# A nanobody against archaeal ribosomal protein eL18

The target was eL18, a protein of the large ribosomal subunit, from a Candidatus Aenigmatarchaeota archaeon. The sequence used may represent only one domain of it.

Target sequence: MKRTGPTNPLLKELIRDLNRYKTKLWKDVAKRLERPSRRRARVNVAKFQRYCKDGEKIVVPGKVLGYGAIMKKVEVGAFQFSRDAKRKIEEAGGKVLELKEFAEKYKDGKGIRIME

The binder was a nanobody (VHH) of 115 residues.

Starting design: EVQLVESGGGLVQTGDSLRLSCAASGSVLSTDERAWFRQAPGKQRELVARVEPDGGLVYADFAKVRFTISRDTAKQTVYLQMSSLRPEDTAVYYCAVLIGDYQYWGQGTQVTVSS

Predicted starting complex, target first:
């Protein structure tokens, strides 16, 4: 059965751009973004606090949400961030980047952890 | 039922030192992560330093050289020793504790550094 891809033009363009980097990481992220919206990642900042180390670079193929607390410094790229998620990550000394900018910064995918 | 009380803030001059204290009461464990944040006028609150559950110390880049966090587990108190203070260190300093997924805050103590 044929799976329908995303209909959002901005998401389609992002997926195409990620595949152009020709790295295993960015192809995997692109594949995960092709999932139906209900199956895309939704990750709360509390998960970064529980499972990440200071200084980690994380890509979320979906949305980062603001439930819970974070004190660890992380740099996160994602398709979307809630207002609370952005604020909490930045308050802890971290950075948020839209996924396009994050992938351009880290084209080789080295040292990047995918989280869902 | 968790209560955090900051003390030790005040008006000081550039170059001075100051020691902030944060006493915790209620259901706070010695392994609960403790931290100092600060908020300068018109700016977003920012982490200064924290004590990890295993006792590890972590500092923001701006704090690494001039500030020292420490903990007295017998008194359930964390400290922030600030040295070589500058006008840009002027802020309300908040202590925090992380219990489970929730962060609890004190009321804050004002630090003002004049030139």
């Amino acid at each position: 059965m044929k799976r329908t891809g995303p209909t959002n033009p901005l998401l389609k363009e992002l997926i195409r751009d990620l595949n152009r980097y020709k790295t295993k990481l960015w192809k995997d992220v692109a594949k995960r973004l092709e999932r139906p919206s209900r199956r895309r990642a939704r990750v709360n900042v509390a998960k970064f606090q529980r499972y990440c180390k200071d200084g980690e670079k994380i890509v979320v193929p979906g949305k980062v949400l603001g439930y819970g607390a974070i004190m660890k410094k992380v740099e996160v790229g994602a398709f979307q961030f809630s207002r609370d998620a952005k604020r909490k990550i930045e308050e802890a000394g971290g950075k948020v980047l839209e996924l396009k900018e994050f992938a351009e910064k880290y084209k080789d995918g080295k040292g990047i952890r995918i989280m869902e | 039922e968790v209560q955090l009380v900051e003390s030790g803030g005040g008006l000081v001059q550039t170059g001075d030192s100051l020691r902030l204290s944060c006493a915790a009461s209620g259901s706070v464990l010695s392994t609960d992560e403790r931290a100092w944040f600060r908020q300068a006028p018109g700016k977003q609150r920012e982490l200064v330093a924290r004590v990890e559950p295993d006792g590890g110390l972590v500092y923001a880049d701006f704090a690494k050289v001039r500030f020292t966090i420490s903990r007295d587990t017998a008194k359930q108190t964390v400290y922030l020793q600030m040295s070589s203070l500058r006008p840009e260190d002027t802020a309300v300093y908040y202590c925090a504790v992380l219990i489970g997924d929730y962060q609890y805050w004190g009321q804050g103590t004002q630090v003002t550094v004049s030139s």

The site combined loops and helices of the target. The loops supplied Asp54 and the stretch from Tyr67 to Lys73, which includes Ala69 and Met71. The helices supplied Ala46, Gln49 and Arg50, along with Arg87, Glu90, Glu91 and Ala92. The nanobody met this surface with its three CDR loops and part of its framework.

Numbering runs sequentially along each chain and follows no antibody scheme. Both chains have an Arg50, so its owner is always stated. The structures were modeled, and every effect on binding described here is a prediction drawn from them. In each round, a mutation was made in the binder and compared with the running best, which at first was the starting design.

## Around the target's Met71 and Asp54

Round 1 introduced Ala35Met in CDR1, and computed binding went down sharply. The binder's Ala35 had packed against the target's Met71, as had several of its neighbors. With methionine there, the complex could not be modeled with confidence. Both residues are nonpolar, so size was the likely problem: a longer side chain may have competed for the space that Met71 occupied.

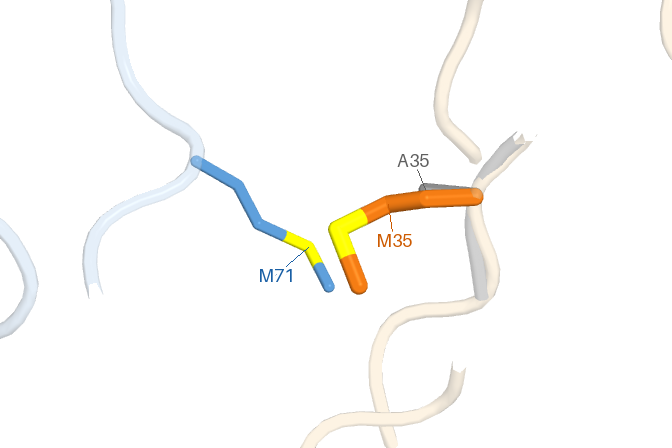
Ala35Met is laid onto the earlier design's pose by the target's Met71, with the old side chain in gray, the new one in orange and target residues in blue. Here and below, any dashes link polar atoms that lie close in one sampled model; some don't hold up in repeat predictions, and the text doesn't count them.

In round 2, the binder's Arg50Pro, in CDR2, ranked far worse. The arginine had formed a salt bridge with the target's Asp54, hydrogen-bonded to the backbone of Met71, and packed against Met71 and Lys72. Proline offers neither the charge nor the reach for that role, and it also constrains the backbone. The variant had no reliable pose.

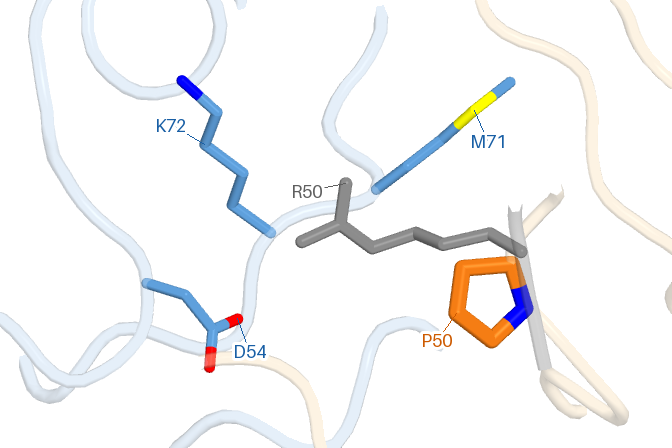
Arg50Pro in the binder is shown with the target's Asp54, Met71 and Lys72.

Round 3 tried Arg50Tyr at the same binder position and came out far behind in the prediction. Tyrosine is large and can donate a hydrogen bond, but its ring is rigid and cannot form a salt bridge with the target's Asp54. The pose was again uncertain, which suggested that bulk and a hydroxyl were no substitute for arginine.

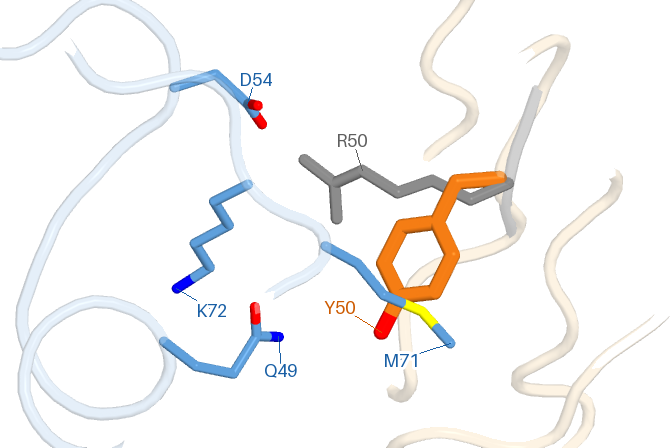
Arg50Tyr in the binder is laid onto the earlier design's pose, near the target's Gln49, Asp54, Met71 and Lys72.

The binder's Arg50Ser, in round 4, was much inferior by the score and gave no dependable complex. Serine is small enough that crowding was an unlikely cause. More plausibly, it shared with proline and tyrosine an inability to link the target's Asp54 to the Met71 backbone. The starting design remained the running best.

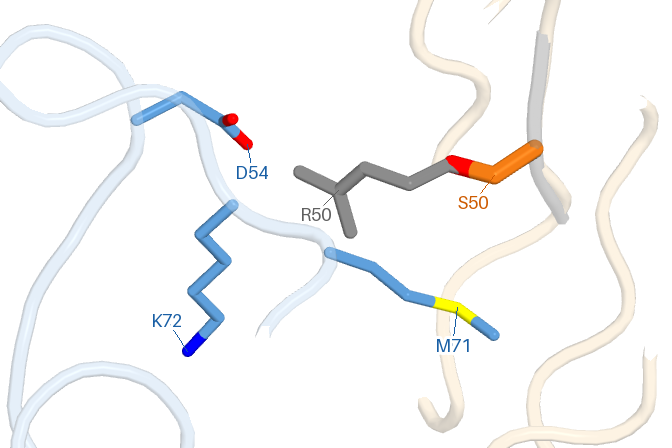
Arg50Ser in the binder is shown beside the target's Asp54, Met71 and Lys72.

## CDR3 along the target's loop

Round 5 made Gln103Asn in CDR3, and it ranked far worse. The binder's Gln103 had packed against the target's Ala69 and Met71, whereas asparagine reached only Ala69. The mutation kept the amide and removed a single methylene, so the position appeared to need enough length to touch Met71.

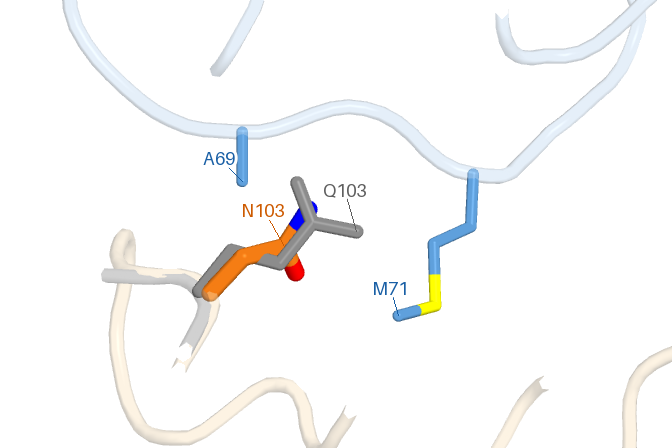
Gln103Asn is shown with the target's Ala69 and Met71.

With Asp101Ser in round 6, computed binding went down. The binder's Asp101 had formed a salt bridge with the target's Arg50 and packed against Tyr67. Serine lost both interactions but kept the backbone-to-backbone hydrogen bond with Ala69, which does not directly involve the side chain.

The framework contacts shifted as well. The binder's Gln44 exchanged its hydrogen bond to the target's Glu90 for one to the backbone of Arg87. The binder's Arg45 lost its salt bridge with the target's Glu91 and was no longer near the like-charged Arg87. Losing the aspartate's charge probably mattered, although these other changes may have contributed.

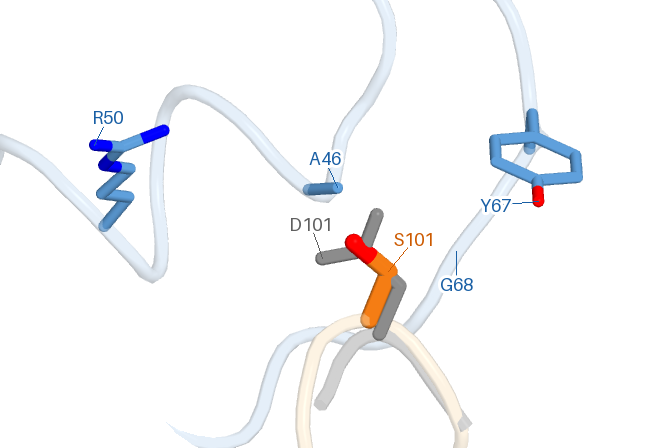
Asp101Ser is shown with the target's Ala46, Arg50, Tyr67 and Gly68.

Round 7 returned to binder position 103 with Gln103Met, which came out ahead in the prediction. Methionine packed against the target's Ala69 and Met71, just as glutamine had. It has a similar reach but ends in a nonpolar thioether, which probably suited these hydrophobic partners better than an amide did. That reading also fitted asparagine, which was both short and polar. Met103 was carried forward in the new running best.

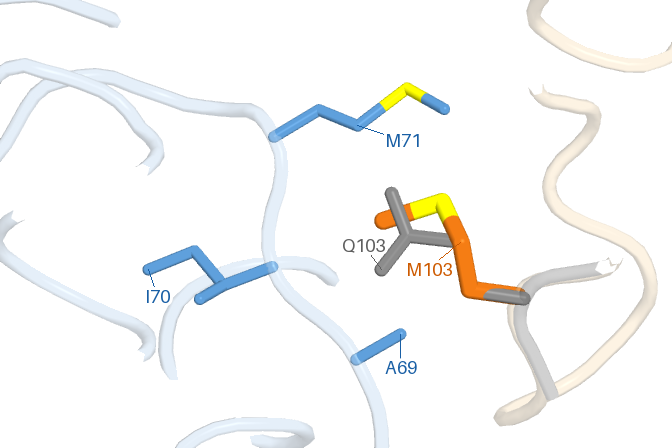
Gln103Met is shown beside the target's Ala69, Ile70 and Met71.

## The patches at the target's Asp54, Gln49 and Tyr67

Val58Tyr, in CDR2, left computed binding about level in round 8. The binder's Val58 had only grazed the target's Asp54, and the larger tyrosine packed against it. An aromatic ring beside a carboxylate may offer little, and the added contact brought no clear benefit. Valine was retained.

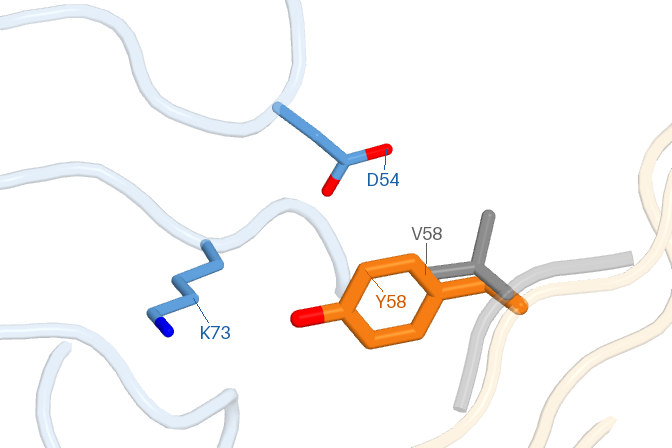
Val58Tyr is shown with the target's Asp54 and Lys73.

In round 9, Leu98Tyr in CDR3 was far inferior by the score. The binder's Leu98 had packed against the target's Gln49 and Met71. Tyrosine kept those partners and added Ala69, so the contacts alone did not explain the drop. Its rigid ring and hydroxyl may have fitted poorly in the closely packed space around Met71.

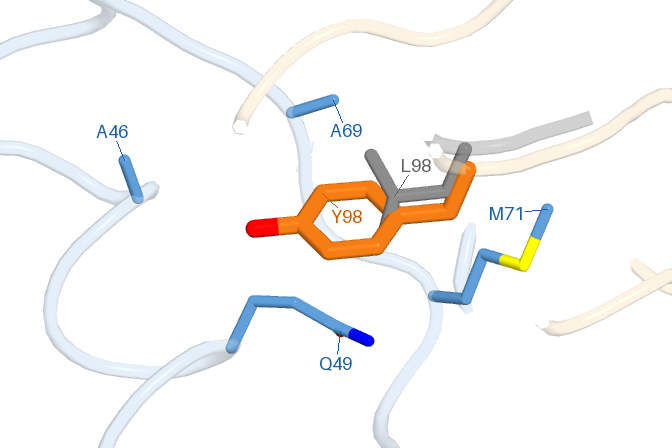
Leu98Tyr is shown among the target's Ala46, Gln49, Ala69 and Met71.

Round 10 tested Tyr102Phe, also in CDR3, and it ranked about the same as the running best. The binder's Tyr102 had lightly touched the target's Tyr67 and Ala69, while phenylalanine packed against Tyr67. Neither the hydroxyl nor the closer aromatic contact seemed to count for much, and the mutation was not kept.

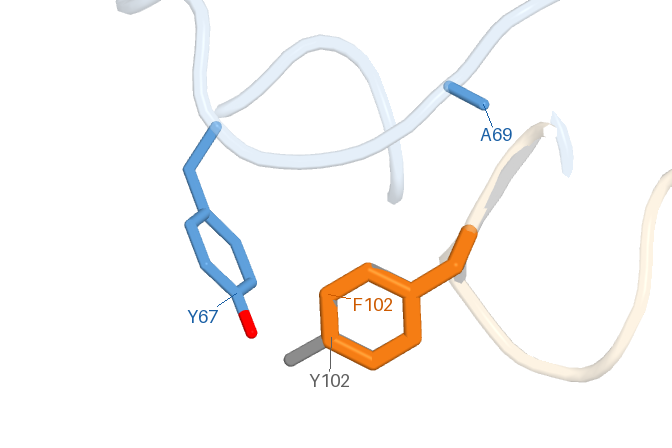
Tyr102Phe is shown with the target's Tyr67 and Ala69.

## The rim of the interface

Round 11 placed Ser30Asp in CDR1, and computed binding went up. Neither serine nor aspartate made a steady contact with the target, so the contacts did not account for the gain. A negative charge might have complemented this lysine- and arginine-rich target from a distance, or influenced the shape of the loop, but both ideas were conjecture. Asp30 joined Met103 in the running best.

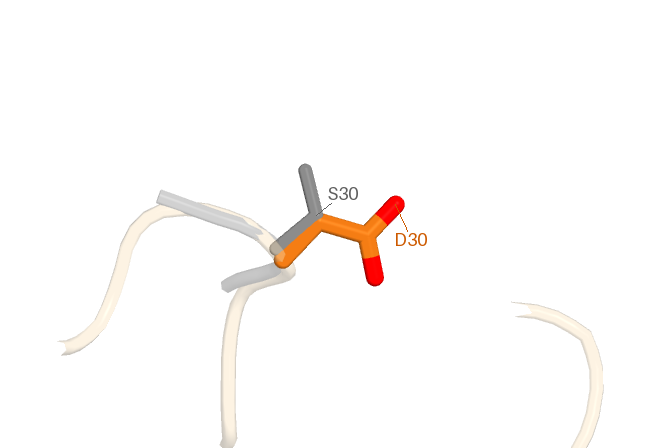
Ser30Asp is shown with no target residue close enough to be drawn.

Tyr102Arg, in round 12, came out roughly even in the prediction. Arginine only brushed the target's Ala69, giving up tyrosine's light touch on Tyr67, and the binder's neighboring Asp101 also stopped packing against Tyr67. Together with the phenylalanine result, this suggested that position 102 was permissive and that packing on Tyr67 contributed little. Tyrosine stayed.

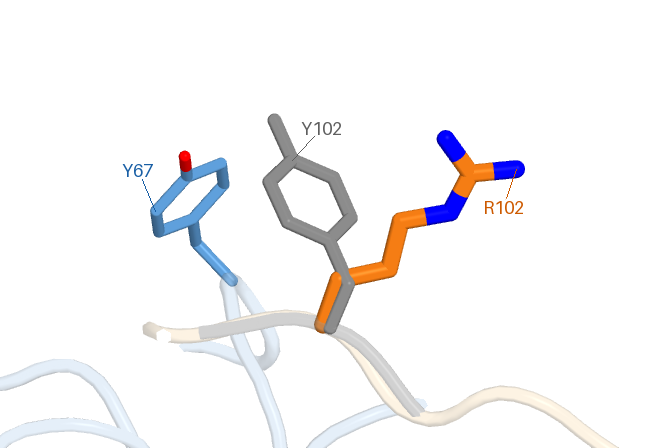
Tyr102Arg is shown near the target's Tyr67.

Round 13 made Pro53Ala in CDR2, with no appreciable change in rank. Neither residue was in steady contact with the target. Elsewhere, the binder's Glu33 lost its hydrogen bond to the target's Gln49, hinting that this bond, like the proline's rigidity, was dispensable. The mutation was not adopted.

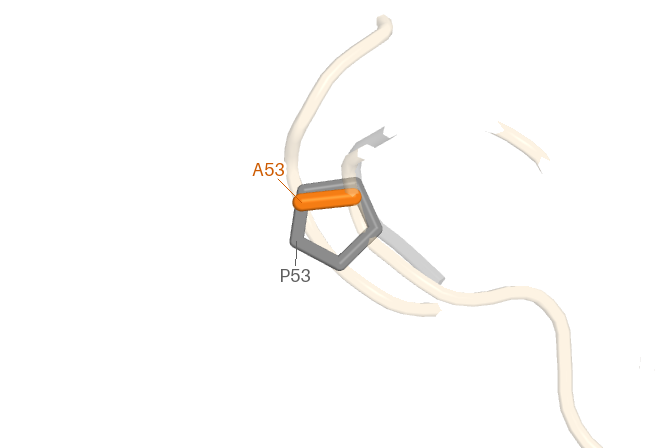
Pro53Ala is shown, with no target residue near enough to appear.

For Arg34Lys in round 14, computed binding held about steady. The binder's Arg34, in CDR1, had no consistent contact with the target. Lysine kept the positive charge and made a glancing contact with the target's Met71, while the binder's Leu98 gained packing against Ala69. These adjustments were apparently too minor to matter, and arginine was retained.

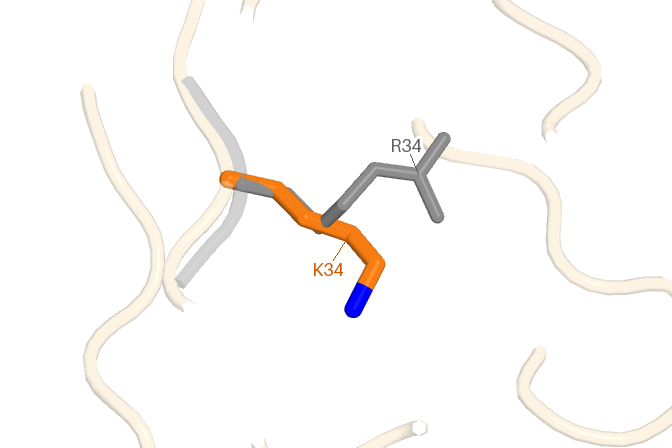
Arg34Lys is shown without target residues, none being close enough to draw.

## Back to the target's Asp54 and Met71

Round 15 introduced Val58Arg, which was about equal to the running best by the score. Where valine had scarcely reached the target's Asp54, arginine packed against it, but no salt bridge appeared despite the opposite charges. As with tyrosine, simply extending binder position 58 toward Asp54 seemed to add little. Val58 stayed in place.

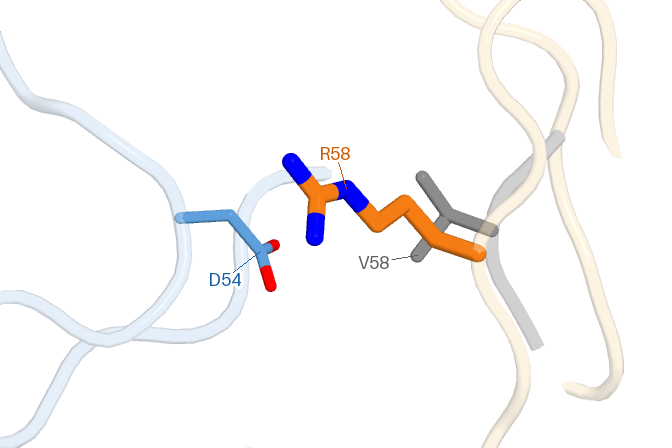
Val58Arg is shown beside the target's Asp54.

Ala35Arg came out far behind in the prediction in round 16. The binder's alanine had sat against the target's Met71, and the arginine variant could not be placed confidently on the target. Burying a charge there could have been costly, but neutral methionine had also fared badly. Too little room for a long side chain was the simplest explanation for both.

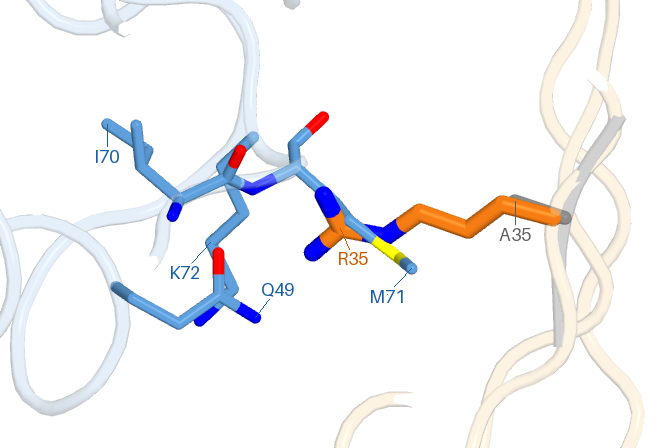
Ala35Arg is laid onto the earlier design's pose, near the target's Gln49, Ile70, Met71 and Lys72.

In round 17, the binder's Arg50Leu sent computed binding steeply down. Leucine could in principle imitate some of arginine's packing against the target's Met71 and Lys72, but its side chain can make neither the salt bridge to Asp54 nor the hydrogen bond to the Met71 backbone. No trustworthy pose emerged, suggesting that nonpolar contact alone was insufficient.

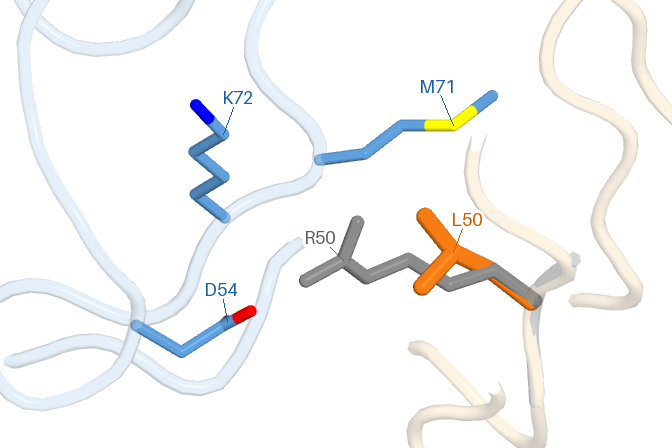
Arg50Leu in the binder is shown with the target's Asp54, Met71 and Lys72.

Round 18 tried Arg50Thr in the binder, and it ranked far worse, with the pose left uncertain. Threonine is short, branched and neutral, and probably could not span the target's Asp54 and Met71. Every replacement at this position had removed both arginine's charge and its long, flexible shape, so the importance of each could not be separated.

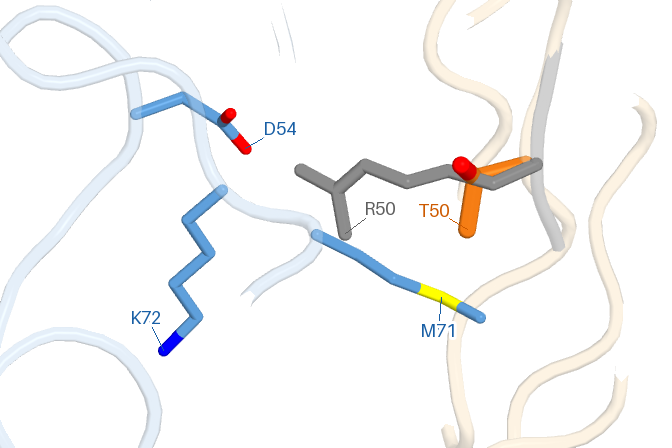
Arg50Thr in the binder is shown near the target's Asp54, Met71 and Lys72.

## The resulting interface

The best design overall carried Ser30Asp and Gln103Met. It ranked far better than the starting design, and its interface was predicted with confidence.

Final design: EVQLVESGGGLVQTGDSLRLSCAASGSVLDTDERAWFRQAPGKQRELVARVEPDGGLVYADFAKVRFTISRDTAKQTVYLQMSSLRPEDTAVYYCAVLIGDYMYWGQGTQVTVSS

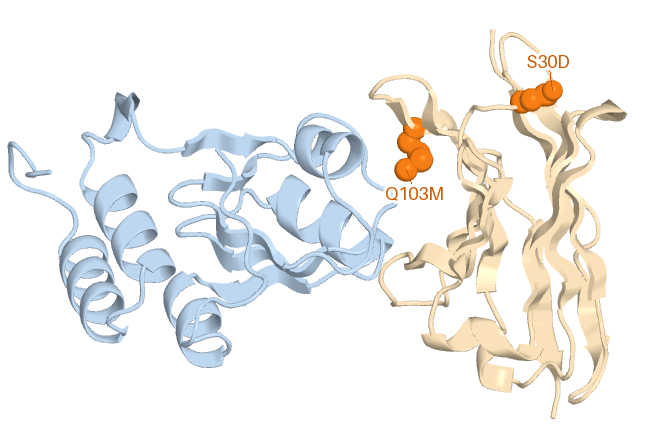
The whole final complex is shown with the target in pale blue, the binder in pale orange and the side chains that differ from the start as orange spheres.

## What the target wants from a binder

The predictions favored a close fit around the target's Met71, which was surrounded by the binder's Glu33, Ala35, Phe37, Arg50, Leu98 and Met103. Position 35 did best with a small alanine, position 98 with aliphatic leucine, and position 103 with methionine, a nonpolar side chain long enough to reach both Ala69 and Met71.

They also favored charged residues on either side of that center. The binder's Arg50 paired with the target's Asp54 while bonding to the Met71 backbone, and the binder's Asp101 paired with the target's Arg50. Aspartate was preferred to serine at binder position 30 as well, for reasons that remained unclear.

The rest of the modeled interface came largely from the framework. The binder's Phe37, Gln44, Arg45 and Leu47 met the target's Glu90 to Ala92, and its Asp61 formed a salt bridge with the target's Lys73. None of these was mutated, so their individual worth was unknown. Binder positions 34, 53, 58 and 102 accepted the substitutions tried without clear gain or loss.

The predictions argued against long side chains at binder position 35, tyrosine at 98, a shortened side chain at 103, and neutral replacements for the binder's Arg50 or Asp101. Added contact was not enough to raise computed binding, and the models favored side chains whose length, shape and charge matched their partners on the target.